The target was a bacterial protein of the nuclear transport factor 2 family, or possibly a single domain of one. Its sequence was: MRPTVETLIKQAYTAFNNRDIDAVLMLMTPDVHWPNGWEGGYVEGHDDVRAYWTRQWKELDPYVQPISIHQREDEKIVVNVRQQVKDKHGKPLFNGMVKHIYTIESGLIKSMEIEY

The site spanned the target's Asn36 to Tyr42 segment, the strand carrying Leu93 and Phe94, and the neighbouring Glu59, Leu60 and Tyr116. A 66-residue minibinder faced it with two helices, starting from this sequence: SAEKVIRNLRQSLRNHEKMMKRIKKEMEEAEGDDEALDMLKPQADFVLKIYNRQKKRLERALEAEQ

Predicted structure:
Amino acid sequence: MRPTVETLIKQAYTAFNNRDIDAVLMLMTPDVHWPNGWEGGYVEGHDDVRAYWTRQWKELDPYVQPISIHQREDEKIVVNVRQQVKDKHGKPLFNGMVKHIYTIESGLIKSMEIEY
Amino acid sequence: SAEKVIRNLRQSLRNHEKMMKRIKKEMEEAEGDDEALDMLKPQADFVLKIYNRQKKRLERALEAEQ
């Protein structure tokens, strides 16, 4: 795994946790394919990702901590993530480990899939 | 396309089914540990709520294709 890919992935989690939508989108291809884990299905492209996270953060307060990052034989990037979700009043709703599987294209995030 | 939306919704539901199975297993392994069960039960409820919302979305998408 190239050091720039590991840095890019870590930066995406930091920007997300800081609610810096623009910073996360700069790390993604224009046609990114991203899971809509809260409402179902997937979102496509920067505008749809922005709209999805804007809706999500009105109801939920997620925090995603990358615990380990490695590259699979098929070159996809596997991140083991501690995901903590609270409601807007601070009530814990979820705290668990999930896997985020990234496809990188031209040094940017092309897609992500969640494995449980 | 409608076909892509349905495929994406089905994949999303499969992912949440896996999460519900994992939480159920964790609750079974936590038998007798009231503190662990108190943390797991709300998570199971949260994931089930999300699953049901996504299932309704899939049902509406299938009806619109008729």

All structures and binding effects described here were computed and would need confirmation by experiment.

For His16Arg, in the binder's first helix, predicted binding was higher. Arginine kept histidine's hydrogen bond to the backbone of target Gly37 and also packed against and hydrogen-bonded to Tyr116, probably thanks to its longer reach. Elsewhere, binder Arg53 gained a salt bridge to target Glu59, while binder Lys4 lost one to Glu44. The mutation was carried forward.

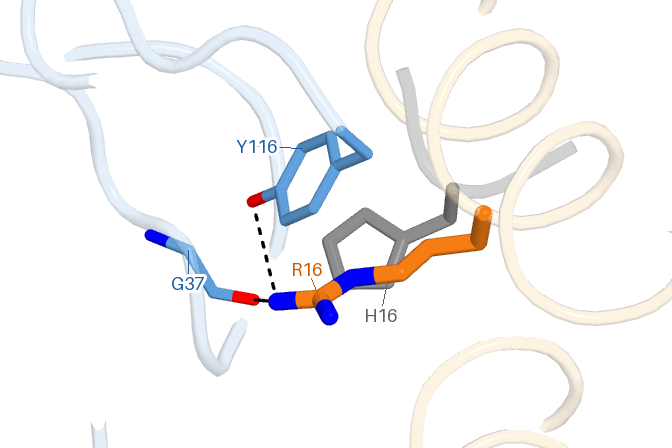
His16Arg beside target Gly37 and Tyr116, with the old side chain gray, the new one orange and target residues blue. Only one of the repeated predictions is pictured each time, with dashes for its possible hydrogen bonds; only those that persist from model to model count as bonds in the text.

What Phe46Leu did to predicted binding was weaken it greatly. In the second helix, phenylalanine had rested against a hydrophobic patch formed by target Trp38, Leu60, Val85, Leu93 and Phe94. With leucine no reliable pose emerged, suggesting that a smaller, nonaromatic group could not fill this patch.

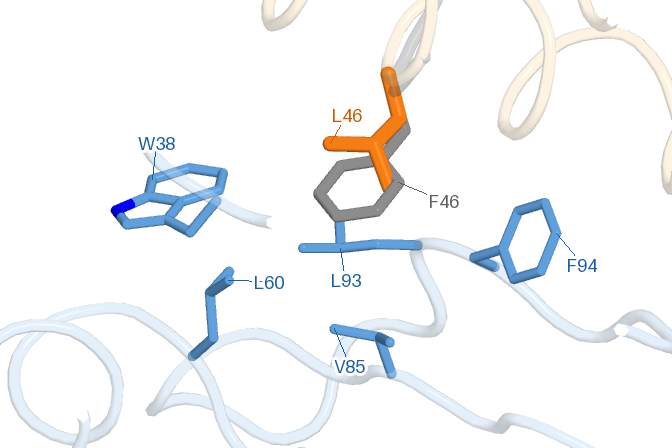
Phe46Leu, overlaid on the earlier pose, with target Trp38, Leu60, Val85, Leu93 and Phe94.

If the binder took on Arg53Glu, its engagement was expected to be impaired. This second-helix arginine had lain against target Trp38 and Glu39 and paired with Glu59, whereas glutamate made no lasting contact. A negative charge was probably unwelcome between the acidic residues.

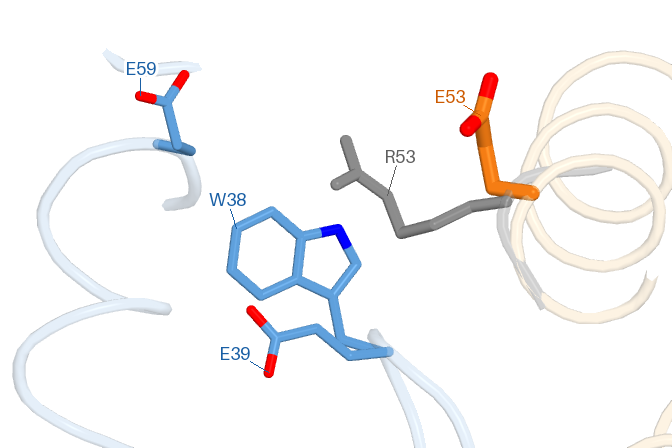
Arg53Glu near target Trp38, Glu39 and Glu59.

For predicted binding, Met19Gln + Gln54Ile was highly beneficial, and the pair entered the best design so far. In the first helix, Gln19 stayed against target Tyr116 but gave up methionine's contact with Phe94. In the second, Ile54 lost a hydrogen bond to the Gly37 backbone yet still covered Glu39 and Gly40. A compact nonpolar group may have suited that exposed backbone, but neither mutation could be credited alone.

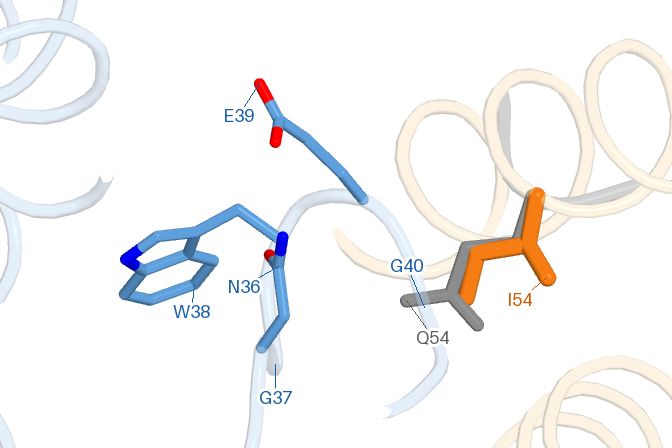
Gln54Ile beside the target segment from Asn36 to Gly40.

For Gln19Phe + Arg53Ile, modelled binding was much lower. Phe19 reached beyond target Tyr116 to Phe94 and Val98, while Ile53 retained Trp38 but lost Glu39 and the Glu59 salt bridge. Either the added bulk or the missing charge could have been responsible.

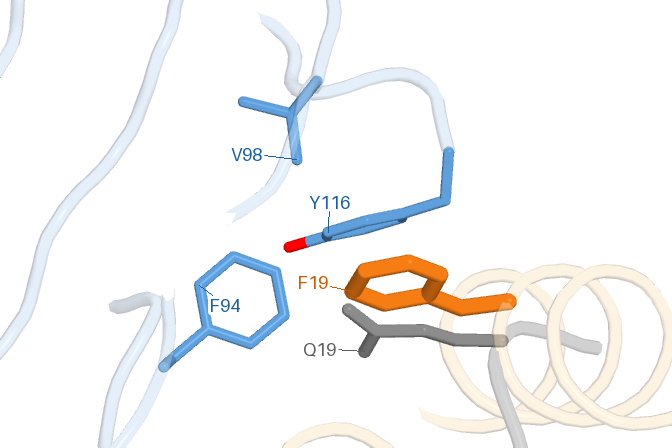
Gln19Phe with target Phe94, Val98 and Tyr116.

Gln19Tyr was predicted to weaken binding sharply. Tyrosine kept target Tyr116 and added Phe94, but binder Val47 lost its own contact with Phe94. A ring here may have disturbed the packing of the second helix.

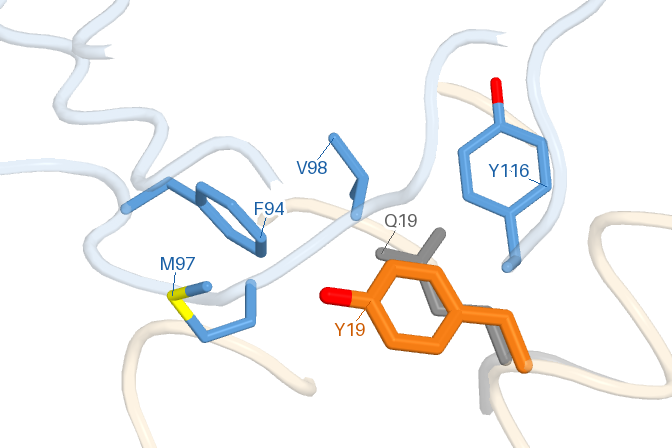
Gln19Tyr with target Phe94, Met97, Val98 and Tyr116.

With Phe46Tyr, engagement was expected to be preserved, and the binder kept phenylalanine. Tyrosine still met target Val85, Leu93 and Phe94, though no longer Trp38 or Leu60. Set beside the leucine result, this suggested that the aromatic ring mattered most.

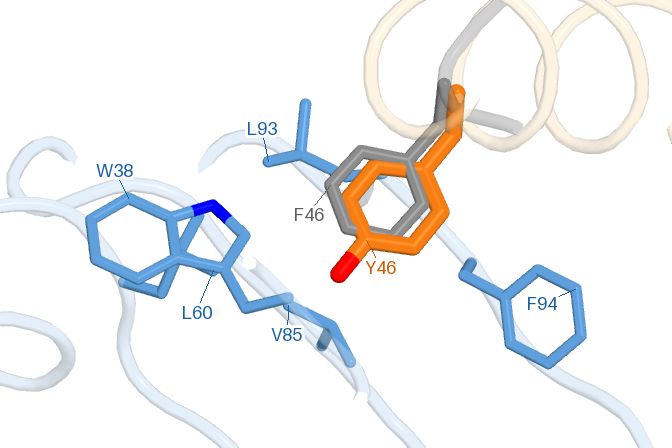
Phe46Tyr among target Trp38, Leu60, Val85, Leu93 and Phe94.

For computed binding, Ile54Arg was very harmful. Isoleucine had fitted against target Glu39 and Gly40, but arginine left the binder without a dependable pose. Despite the nearby glutamate, this close approach to the backbone apparently did not suit a long, charged side chain.

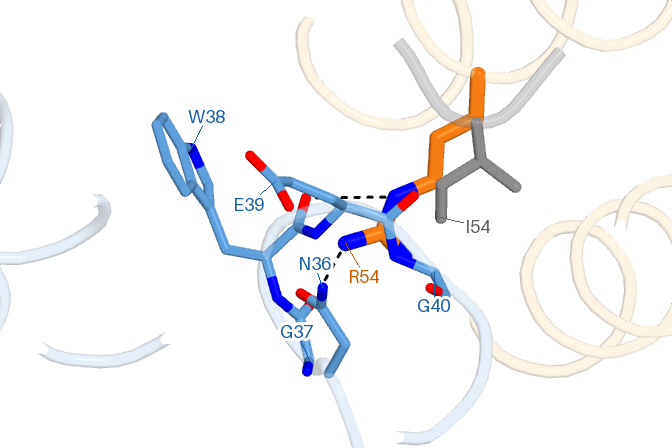
Ile54Arg beside the target segment from Asn36 to Gly40.

For Arg16Gln + Gln19Met, predicted binding was lower. Gln16 only grazed target Gly37 and Tyr116, losing arginine's hydrogen bonds, while Met19 regained Phe94 alongside Tyr116. The lost bonds were a plausible cause, although the return to methionine may also have contributed.

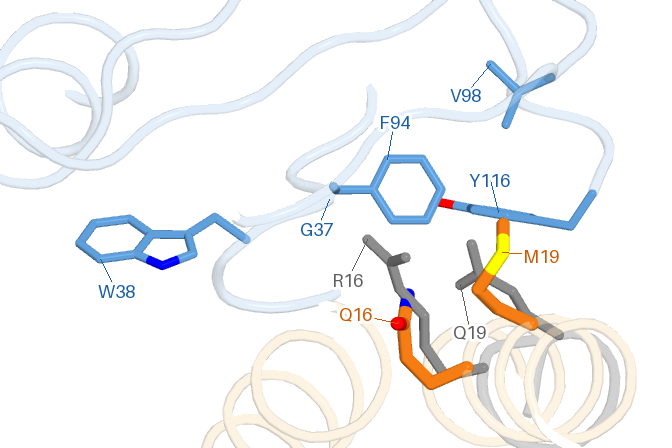
Arg16Gln + Gln19Met with target Gly37, Trp38, Phe94 and Tyr116.

What Ile50Phe did to modelled binding was weaken it substantially. This second-helix position had rested on target Trp38, and phenylalanine additionally reached Leu60. The extra contact did not explain the decline, although the ring may have crowded a patch already occupied by binder Phe46.

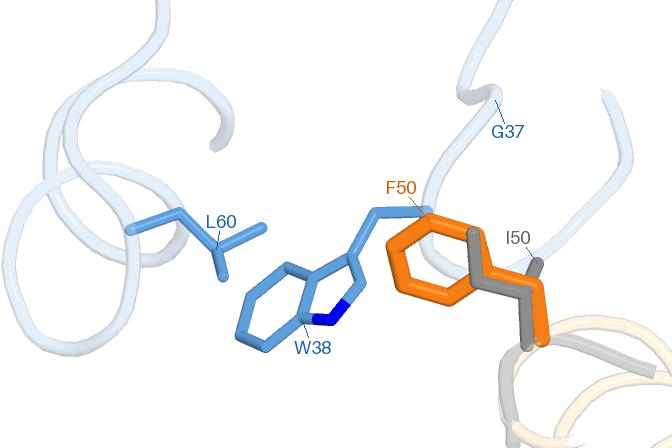
Ile50Phe near target Gly37, Trp38 and Leu60.

If the binder took on Phe46Lys, its engagement was expected to be severely impaired. No credible pose remained. Lysine lacked the ring that had spanned the patch from target Trp38 to Phe94, and burying its charge there would probably have been costly.

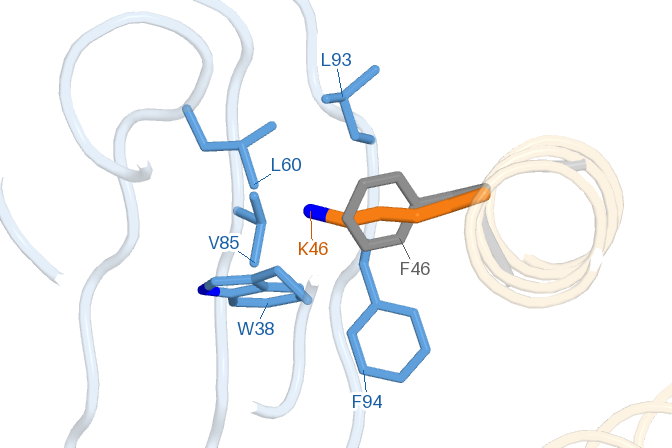
Phe46Lys, overlaid on the earlier pose, with target Trp38, Leu60, Val85, Leu93 and Phe94.

For predicted binding, Ser12Arg was strongly detrimental. The first-helix serine had hydrogen-bonded to the backbone of target Gly41, and with arginine the binder could not be placed reliably. The helix probably passed too close to the target to accommodate a large side chain.

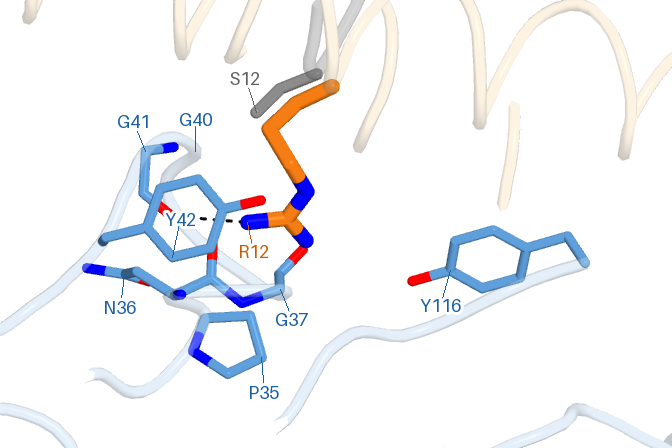
Ser12Arg near target Gly37, Gly40, Gly41 and Tyr42.

For Gln19Lys + Ile50His, computed binding was far lower. Gln19 had leaned on target Tyr116 and Ile50 on Trp38, but the pair of replacements yielded no trustworthy pose. The new charge and the polar ring were both possible causes.

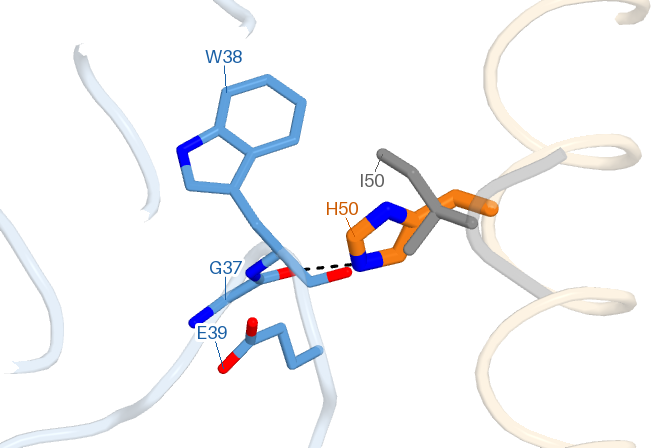
Ile50His near target Gly37, Trp38 and Glu39.

Arg22Lys left predicted binding essentially as it was and was not adopted. From the first helix, either residue hydrogen-bonded to the backbone of target Tyr116, so a long, positively charged donor seemed sufficient.

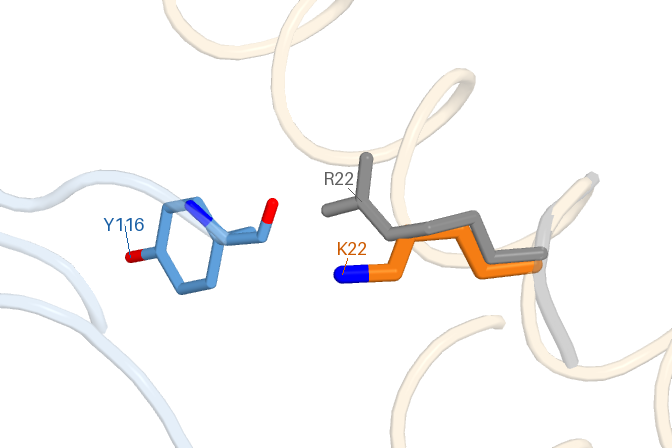
Arg22Lys beside target Tyr116.

With Leu9Asn + Arg53Glu, engagement was expected to be greatly impaired. Leu9, in the first helix, had packed against target Gly40, whereas asparagine merely brushed Glu39 to Gly41. Glu53 again found no stable partner. The decline exceeded that of Arg53Glu alone on an earlier design, hinting that the leucine's nonpolar packing also mattered.

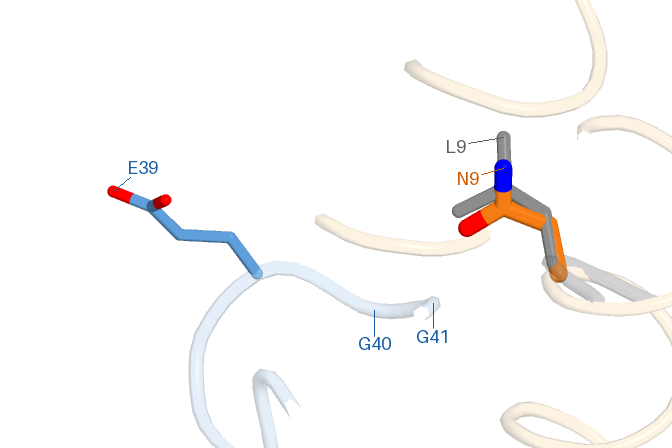
Leu9Asn near target Glu39, Gly40 and Gly41.

For modelled binding, Arg16Lys + Ile50Gln was very harmful. Lys16 kept the hydrogen bond to target Gly37 but lost Tyr116, and Gln50 still touched Trp38, now with a polar group. Positive charge alone may not have replaced arginine, or the tryptophan may have needed a nonpolar partner; the effects were not separable.

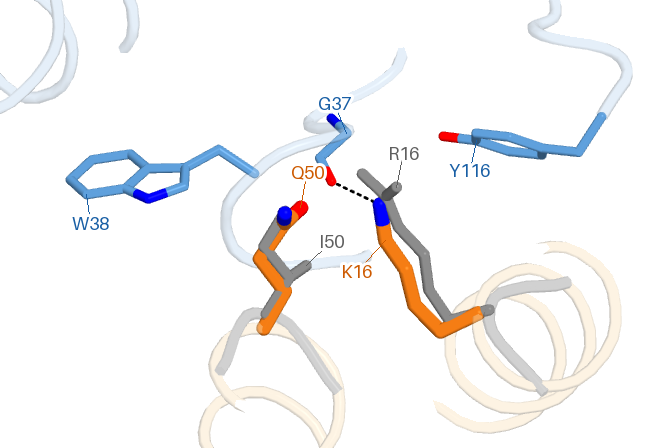
Arg16Lys + Ile50Gln with target Gly37, Trp38 and Tyr116.

For Ile50Val, predicted binding was steady, and isoleucine was retained. Valine packed against target Trp38 as isoleucine had, consistent with a preference for a modest, branched aliphatic side chain.

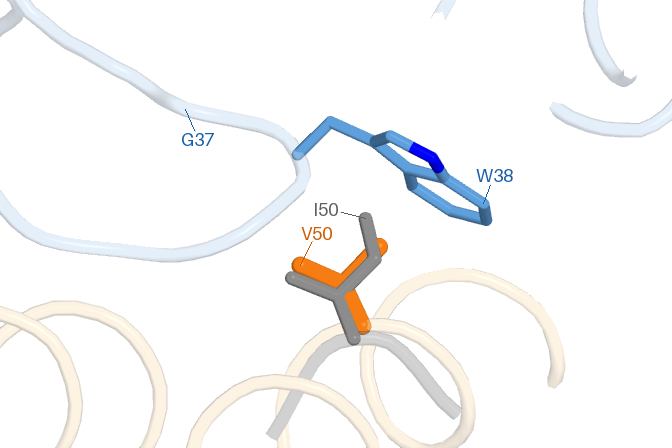
Ile50Val beside target Gly37 and Trp38.

What Gln43Asn did to predicted binding was strengthen it, and the mutation was kept. Like glutamine, this second-helix asparagine lay against target Phe94 and hydrogen-bonded to the backbone of Asn95. The unchanged contacts did not explain the gain, though a shorter side chain may have been easier to hold in place.

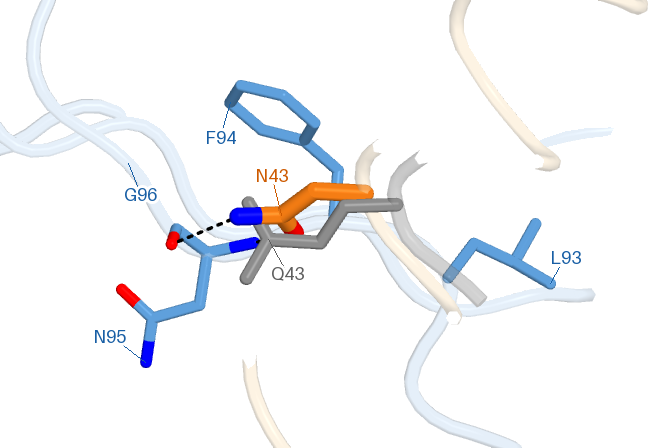
Gln43Asn beside target Leu93, Phe94, Asn95 and Gly96.

The best design overall carried His16Arg + Met19Gln + Gln43Asn + Gln54Ile. It had a confidently modelled interface and was predicted to bind far better than the starting design. Its sequence was: SAEKVIRNLRQSLRNREKQMKRIKKEMEEAEGDDEALDMLKPNADFVLKIYNRIKKRLERALEAEQ

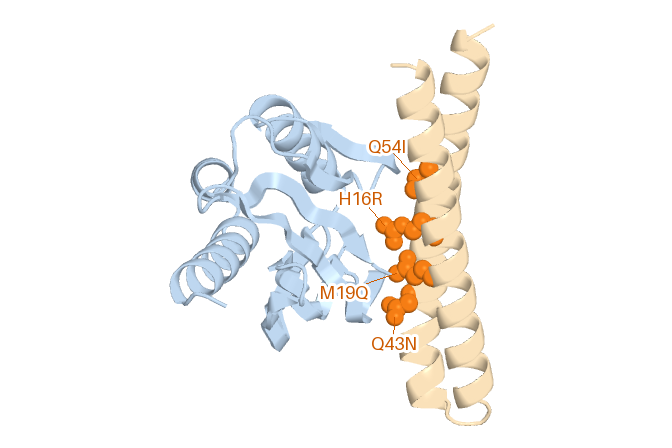
The final complex, with the target pale blue, the binder pale orange and side chains that differ from the start as orange spheres.

Taken together, the predictions favored a hydrophobic core with an aromatic ring at binder position 46, against the target patch around Leu93 and Phe94, and isoleucine or valine at position 50, against Trp38. Along the target's glycine-rich segment, they favored the small Ser12 and, less certainly, the nonpolar Leu9 and Ile54.

Around that core, the predictions favored polar side chains that reached specific partners: Arg16 bridging target Gly37 and Tyr116, Arg53 pairing with Glu59, arginine or lysine at 22 meeting the Tyr116 backbone, and Asn43 meeting the Asn95 backbone. Glutamine was the preferred residue at 19, beside Tyr116. They disfavored leucine or lysine at 46, arginine at 12 or 54, glutamate at 53, and large rings at 19 or 50, even where those rings touched more of the target.